# Mutating an antibody Fv against a YqzH-like protein

The target is a YqzH-like protein from Bacillaceae: MERNLVKKMIRNCFVQYQHNVESVPLSEEEYEKMAEEVSKVVAQDPASDVFDVVNDVVYEYLSKW

The starting Fv, numbered sequentially along each chain: VH: EVQLQQSGADLVKPGASVKLSCTASGFTSTNDYIHWVKQRPEQGLEWIGRIHLEYINIKYDPKFQGKATITTDTSSNTAYLQLSSLTSEDTAVYYCASYGFGVLFAMGYWGQGTSVTVSS VL: DIQMTQSPASLSASVGETVTITCRASGNIKSRLAWYQQKQGKSPQLLVYSASRLADGVPSRFSGSGSGTQYSLKINSLQPEDFGSYYCQHSYNSPLTFGGGTKLEIK

Here is the predicted structure of the unmutated complex.
């Protein structure tokens, strides 16, 4: 899974929950960490759906705020 | 503003097929899901499945496998629901829905519904 | 697949009363639960997401609670416009099943 594609998926998922992308308070470092978490989950379970994993990671992040 | 416009009501014969449409406008992202939901007369809501409009990632409830086929035309932001081998059990209102902006995985936007009547 | 058991199936109440509707999931859904209201002849409308967060424009007399497998929707001081059907739905994993619904009728 190409890392920049995963980061694009994460950003688009945040846009889905937010009307204004500029209001998302994540640094590039935080996006990278989330992309790494997605990649780890997919590597541990090759049958997983990457879109479900991305949505799950973003949900867990937003639900703590 | 997001709007989901559904195709008009359909009266069909048993054994035929029908293809319903749901056209999205006002999306702020091309990376959204369209969900399909069935409601038989005087009954509850049943989730049929969903499609991601850009990546064409499709999931179904297993009980609709073989009955429902979800497709998309990404150039027009339109999702389709095809129902095959129609029976009286398929008489229902069919809704499309999408996740709401600012809402975590809940359907904030709904189409007006399409009534399908399988004639007797 | 996660099953949602919603109760009661129907409920009669008077304007001004407080009612509670419950949903039980057959597995832990980690508070990924929504509540919808559907008035006769209309599309469903979102009331609550993430178990306890009110959607924009929803009156504060509605509240959601719960975690794990047990969830509730509470409607304080019922108004005439609150009568209709209510559905829970989880979004933890596919399929995103609904509860069986609760029809709330005026007494």
């Amino acid at each position: 899974m190409e890392r920049n594609l995963v980061k694009k998926m994460i950003r688009n998922c945040f846009v889905q929950y937010q009307h204004n992308v500029e209001s998302v308070p994540l640094s590039e470092e935080e996006y990278e960490k989330m992309a790494e978490e997605v990649s780890k989950v997919v590597a541990q379970d090759p049958a997983s759906d990457v879109f479900d994993v991305v949505n799950d990671v973003v949900y867990e992040y937003l639900s703590k705020w | 503003e997001v709007q989901l416009q559904q195709s008009g009501a359909d009266l069909v014969k048993p054994g035929a097929s029908v293809k319903l449409s749901c056209t999205a406008s006002g999306f702020t992202s091309t990376n959204d899901y369209i969900h399909w939901v069935k409601q038989r007369p005087e009954q509850g809501l049943e989730w049929i499945g969903r499609i991601h409009l850009e990546y064409i990632n499709i999931k179904y409830d297993p009980k609709f496998q073989g009955k429902a086929t979800i497709t998309t035309d990404t150039s027009s932001n339109t999702a389709y629901l095809q129902l095959s081998s129609l029976t009286s059990e398929d008489t229902a209102v069919y809704y499309c829905a999408s996740y709401g902006f600012g809402v975590l995985f809940a359907m904030g936007y709904w189409g007006q519904g399409t009534s399908v009547t399988v004639s007797s | 697949d996660i099953q949602m058991t919603q109760s009661p199936a129907s409920l009669s109440a008077s304007v001004g009363e407080t009612v509670t509707i419950t949903c039980r999931a057959s597995g832990n859904i980690k508070s990924r639960l929504a509540w919808y209201q559907q008035k006769q002849g209309k599309s469903p409308q979102l009331l609550v997401y993430s178990a306890s967060r009110l959607a924009d424009g929803v009156p504060s007399r509605f509240s959601g609670s719960g975690s794990g497998t047990q969830y509730s929707l509470k409607i304080n001081s019922l108004q005439p416009e609150d009568f209709g059907s209510y559905y829970c739905q989880h979004s933890y994993n596919s399929p995103l099943t609904f509860g069986g619904g609760t029809k709330l009728e005026i007494k």

All structures and outcomes here are computational predictions, and none has been confirmed by experiment.

## 1. How does R to L at VL position 32 affect binding?

The mutant is predicted to bind far more weakly than the starting design. VL R32 forms salt bridges with the target's D56 and E60 and rests against its Y59. Leucine has no charge to offer that acidic pair, which may be why no reliable pose emerges.

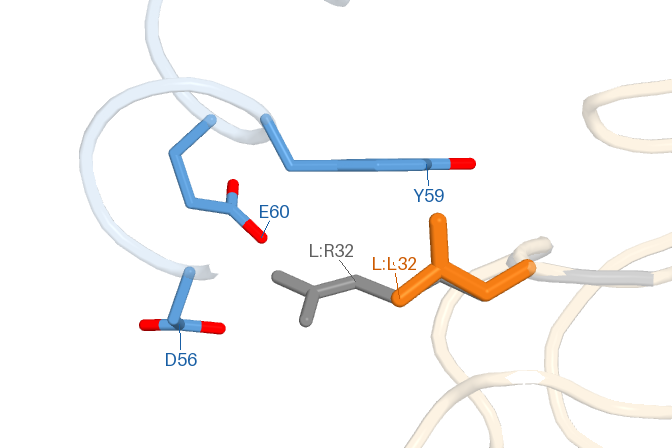
R to L at VL position 32, overlaid on the earlier pose near target D56, Y59 and E60, with the old side chain gray, the new one orange and target residues blue. These views use one predicted model apiece and draw its polar contacts as dashes; the text counts only contacts that most of the models share.

## 2. Would ordering N to Y at VH position 31 give me a better binder?

No, the prediction is an equivalent binder, so asparagine stays. VH N31 packs against and hydrogen-bonds to the target's N12, whereas tyrosine only grazes its Q16. VH Y55 picks up the target's M9, perhaps offsetting the loss.

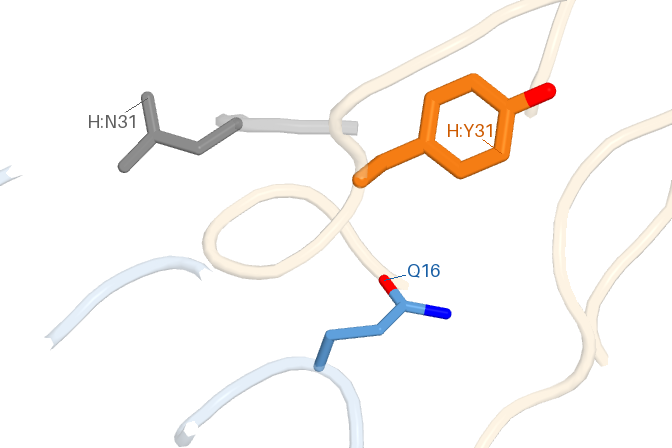
N to Y at VH position 31 near target Q16, with the old binder overlaid on the new pose.

## 3. Can I order R to S at VH position 50, N to G at VH position 57 and R to M at VL position 32 without losing binding?

No, predicted binding drops sharply, leaving no dependable pose. The mutations remove the side chains that pair with the target's acids: VH R50 with D52, VH N57 with D49, and VL R32 with D56 and E60. That loss is a plausible cause, though the blame can't be divided here.

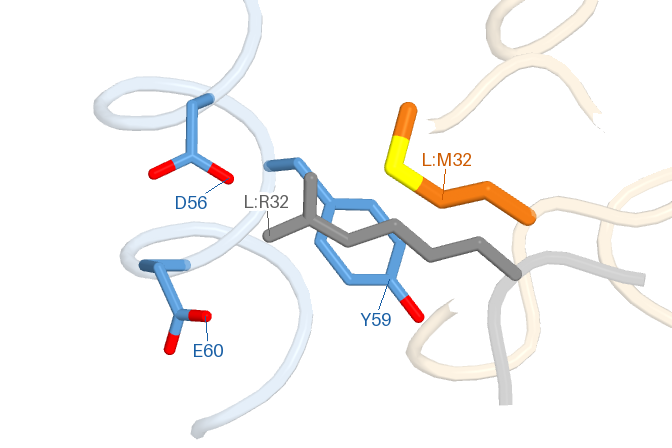
R to M at VL position 32, beside target D56, Y59 and E60.

## 4. Is Y to F at VH position 33 an upgrade?

No, it's a sideways move in predicted binding, and tyrosine remains. Removing the hydroxyl trades a hydrogen bond to the target's N55 for packing against its F51. VH K59 also loses its salt bridge to the target's D49. The gain and losses appear to cancel.

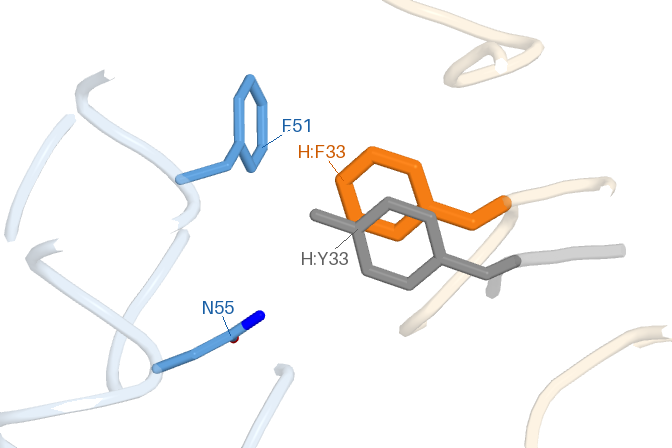
Y to F at VH position 33, beside target F51 and N55.

## 5. How does D to I at VH position 32 compare with the best design so far?

The mutant is expected to bind about as well, and it isn't kept. VH D32 only brushes the target's Q16, and isoleucine makes no lasting contact, so little seems to be at stake. VH N31 gains a hydrogen bond to the backbone of the target's N12.

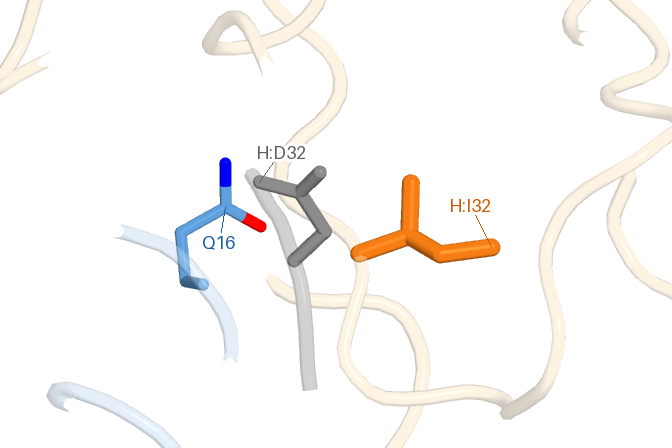
D to I at VH position 32, near target Q16.

## 6. Would ordering Y to W at position 55, N to H at 57 and K to Y at 59, all in VH, give me a better binder?

Yes, a better one by prediction, and all three carry forward. Where VH Y55 packs only against the target's F51, the larger tryptophan also reaches its K8, M9 and N12. VH H57 preserves asparagine's hydrogen bond to the target's D49 and its packing with F51.

VH Y59 gives up lysine's salt bridges to the target's D49 and D52 but still lies against D49, while VL S94 gains hydrogen bonds to D52. Broader coverage by tryptophan is an appealing explanation, but no mutant isolates it.

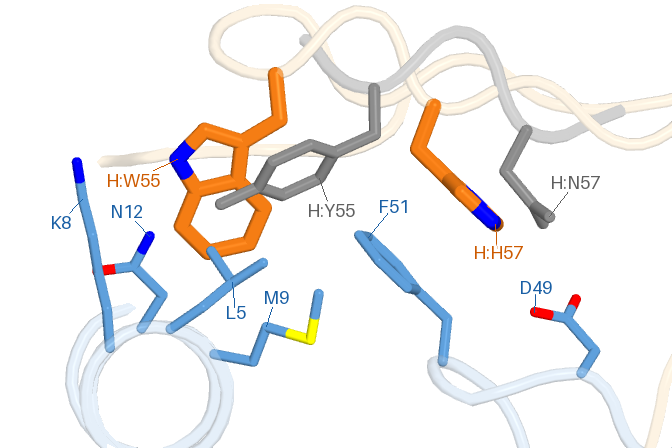
Y to W at VH position 55 and N to H at 57, with target L5, K8, M9, N12, D49 and F51.

## 7. Can I order D to Y at VH position 32 without losing binding?

No, binding is predicted to drop. VH D32 now packs against the target's Q16, which tyrosine hardly reaches. VH R50 gains contact with the target's F51, but VH W55 loses it, and VH H57 loses its hydrogen bond to the target's D49. The bulky ring may shift the fit in this background.

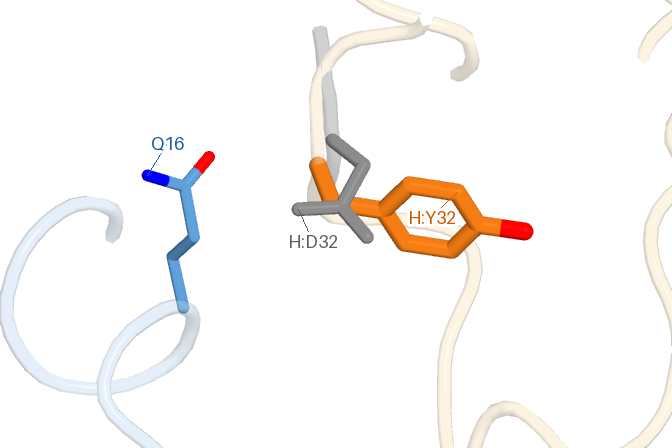
D to Y at VH position 32, near target Q16.

## 8. Is H to L at position 52, G to I at 102 and F to T at 105, all in VH, an upgrade?

No, it's a steep predicted downgrade, with no trustworthy pose. Two rings disappear: VH H52 from against the target's F51, and VH F105 from against its N55 and Y59. Isoleucine may also crowd the backbone hydrogen bond between VH G102 and the target's Y17. Any of these could be responsible.

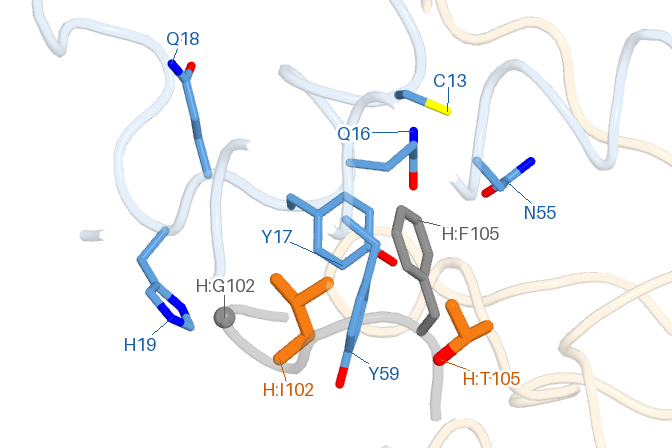
F to T at VH position 105 and G to I at 102, with target C13, Q16, Y17, Q18, H19, N55 and Y59.

## 9. How do G to F at VH position 102, L to W at VH position 104 and S to N at VL position 94 affect binding?

Predicted binding is much weaker, and the complex can't be modelled with confidence. Every replacement adds bulk at an existing contact: VH G102 bonds to the backbone of the target's Y17, VH L104 nestles against its Y17, Y59 and L62, and VL S94 bonds to its D52. Overcrowding is a reasonable guess.

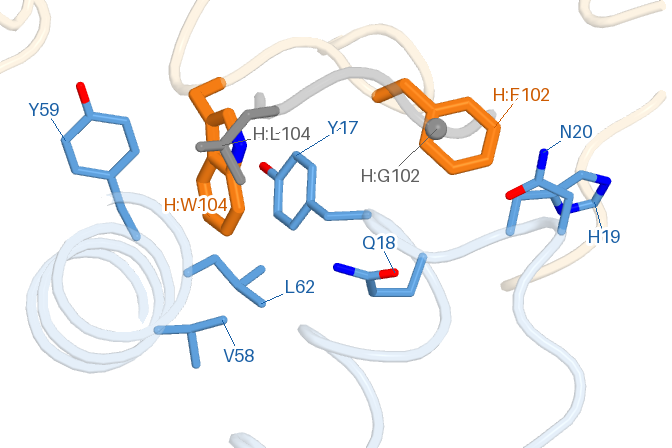
L to W at VH position 104 and G to F at 102, with target Y17, Q18, H19, N20, V58, Y59 and L62.

## 10. Would ordering G to T at position 26, F to Y at 27 and V to N at 103, all in VH, give me a better binder?

No, it's predicted to be worse. VH positions 26 and 27 make no consistent target contact before or after, and VH position 103 loses only a glancing touch on the target's Y17. However, the backbone hydrogen bond from VH G102 to that residue disappears, suggesting an indirect effect on loop shape.

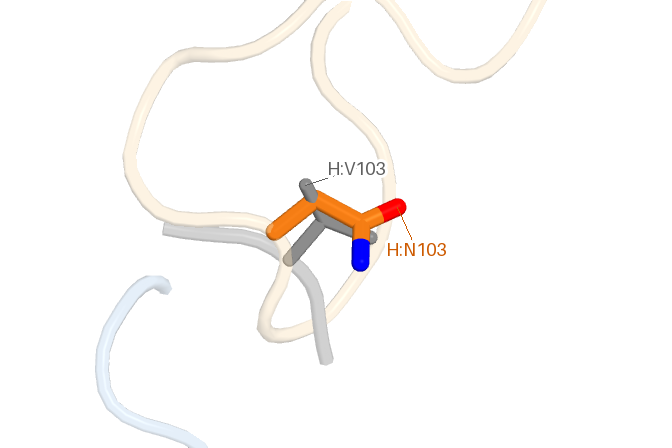
V to N at VH position 103, with the old binder overlaid on the new pose and no target residue close enough to draw.

## 11. Can I order Y to F at VH position 33, now on the best design so far, without losing binding?

Yes, predicted binding improves, and phenylalanine is kept. Both rings pack against the target's F51, so the hydroxyl seems dispensable here.

The visible changes are in CDR-H3. VH G102 switches its backbone bond from the target's Y17 to Q16, and VH V103 also bonds to Q16, while VH Y99 loses packing with Q16 and VH L104 with L62. These shifts don't clearly explain the gain. The same mutation was neutral in mutant 4, so its surroundings appear to matter.

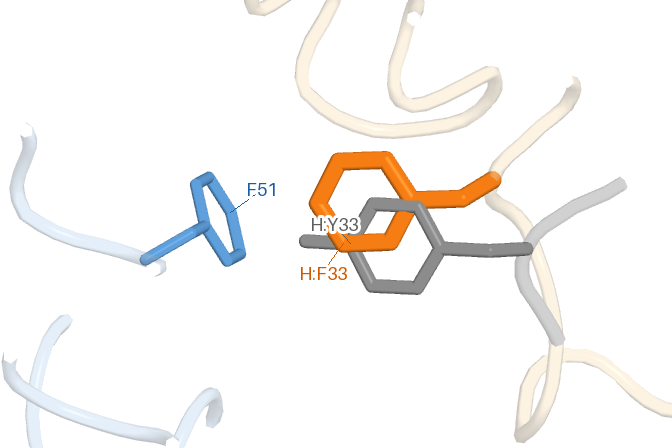
Y to F at VH position 33, beside target F51.

## 12. Is Y to E at VH position 99, F to N at VH position 105 and S to G at VL position 50 an upgrade?

No, it's a predicted downgrade. VH F105 packs against the target's Y17, N55 and Y59, whereas asparagine offers only a hydrogen bond to N55. VL position 50 loses its hydrogen bond to the target's Y59, and VH position 99 its faint contacts with Q16 and N55. A new polar bond probably can't repay these combined losses.

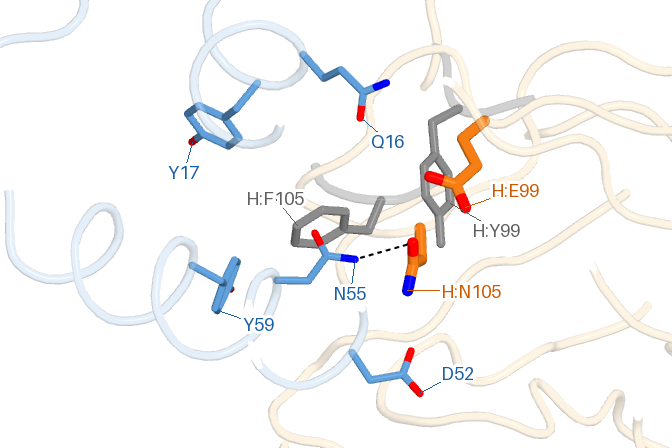
F to N at VH position 105 and Y to E at 99, with target Q16, Y17, D52, N55 and Y59.

## 13. How do T to R at position 30, F to V at 33 and F to L at 105, all in VH, affect binding?

The mutant binds more weakly in the prediction. VH R30 loses threonine's contact with the target's V15, and VH V33 no longer reaches its F51. VH L105 holds the target's N55 and Y59 but lets go of Y17. CDR-H3 also loses backbone bonds to the target's Q16, though it regains some packing. The smaller side chains at VH positions 33 and 105 may underfill their sites.

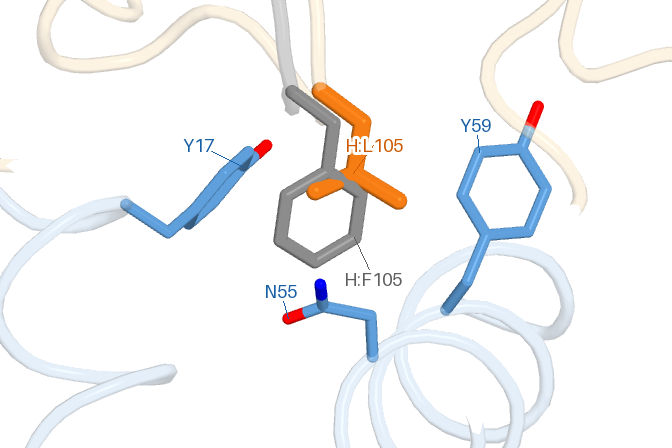
F to L at VH position 105, beside target Y17, N55 and Y59.

## 14. Would ordering R to M at VL position 32 on its own give me a better binder?

No, it's predicted to be far worse. Methionine still packs against the target's Y59 but can't form arginine's salt bridges to D56 and E60. VL K30 takes over those bridges without rescuing the mutant, and VL S50 loses its bond to the target's Y59. Together with the leucine result, this suggests the charge needs to sit at VL position 32 itself.

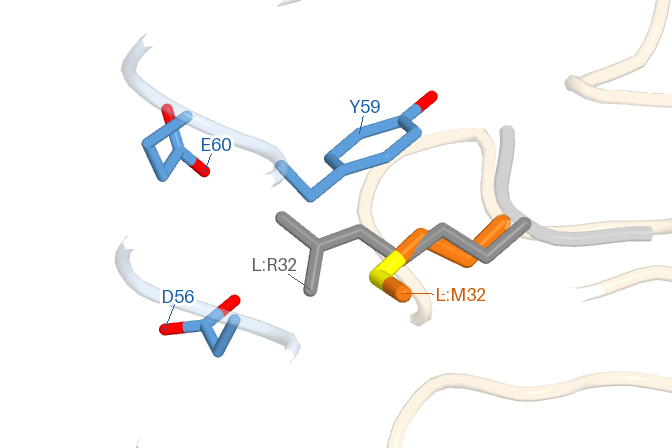
R to M at VL position 32, beside target D56, Y59 and E60.

## 15. Can I order F to Y at position 33, H to N at 57 and V to E at 103, all in VH, without losing binding?

No, binding is expected to fall. VH Y33 keeps the target's F51 and adds a hydrogen bond to its N55, while VH N57 retains histidine's contacts with D49 and F51. VH E103 only skims the target's Y17, and the backbone bonds from VH positions 100, 102 and 103 to its Q16 vanish. Undoing mutant 11 and putting a charge in CDR-H3 could both contribute.

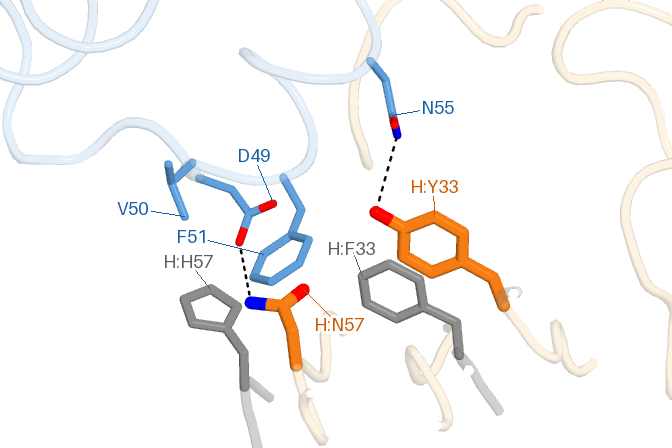
H to N at VH position 57 and F to Y at 33, with target D49, V50, F51 and N55.

## 16. Is D to L at position 32, H to N at 57 and Y to K at 59, all in VH, an upgrade?

No, it's a major predicted downgrade, without a credible pose. VH D32 has no stable target contact to lose. VH H57 and Y59 both touch the target's D49, but so do their replacements in the starting design. The contacts leave this result unexplained.

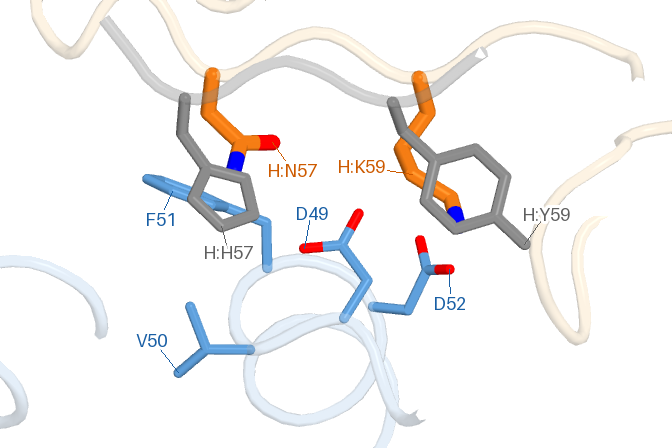
H to N at VH position 57 and Y to K at 59, with target D49, V50, F51 and D52.

## 17. How do N to Y at position 31, D to Y at 32 and F to N at 101, all in VH, affect binding?

The mutant is predicted to bind more tightly, and all three are kept. VH Y31 packs against the target's N12 and V15 in place of asparagine's contact with Q16, and VH Y32 just grazes Q16. Where VH F101 lies against the target's Q18, asparagine packs against H19 and makes a backbone hydrogen bond with it. VH F27 and T28 also engage the target's H19.

This new grip may outweigh the lost CDR-H3 backbone bonds to the target's Q16. The tyrosines were neutral and harmful, respectively, when tried singly on earlier designs, but the background has changed, so VH N101 can't take sole credit.

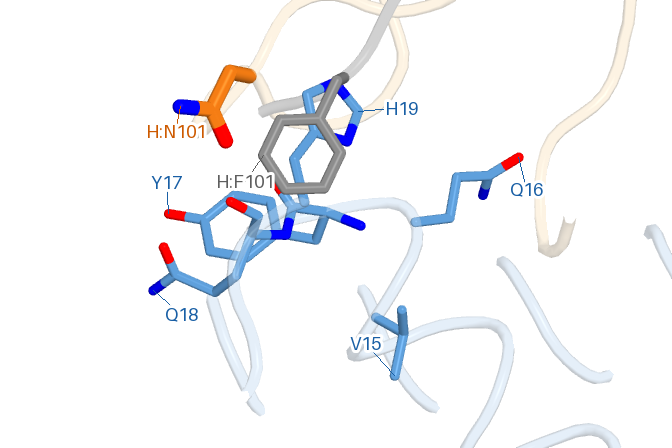
F to N at VH position 101, with target V15, Q16, Y17, Q18 and H19.

## What this target wants from a binder

Mutant 17 is the best design overall, with a confidently modelled interface and far better predicted binding than the start. It combines the mutations of mutants 6, 11 and 17.

Its sequence is: VH: EVQLQQSGADLVKPGASVKLSCTASGFTSTYYFIHWVKQRPEQGLEWIGRIHLEWIHIYYDPKFQGKATITTDTSSNTAYLQLSSLTSEDTAVYYCASYGNGVLFAMGYWGQGTSVTVSS VL: DIQMTQSPASLSASVGETVTITCRASGNIKSRLAWYQQKQGKSPQLLVYSASRLADGVPSRFSGSGSGTQYSLKINSLQPEDFGSYYCQHSYNSPLTFGGGTKLEIK

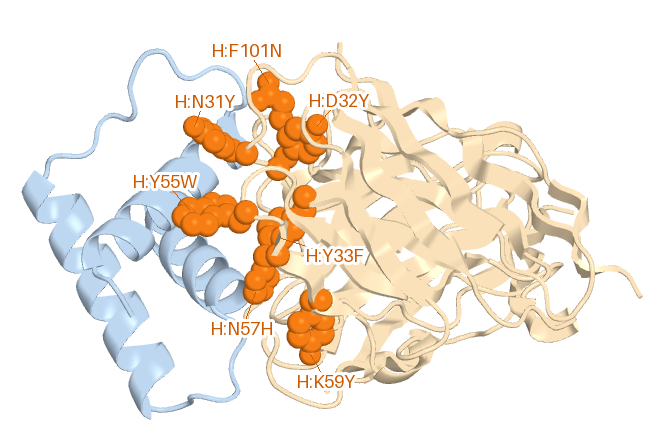
The final complex, with the target pale blue, the binder pale orange and side chains that differ from the start as orange spheres.

The predictions favor positive charge against the target's acids, most clearly VL R32 at D56 and E60. VH R50 pairs with the target's D49 and D52, supported by hydrogen bonds from VH H57 and VL S94.

They also favor rings around the target's F51: VH F33, H52, W55 and H57, with the tryptophan extending to the target's L5, K8 and M9. Hydrophobic VH L104 and F105 cover the target's Y59 and its neighbors, while VL S50 supplies a hydrogen bond. Along the target's N12 to H19 stretch, the best design uses aromatic VH Y31, polar VH N101 and tiny VH G102.

The clearest thing to avoid is a neutral, greasy side chain at VL position 32. Enlarging VH G102, replacing VH F105 with something smaller and making VH V103 polar also look risky, although each was tried only alongside other mutations.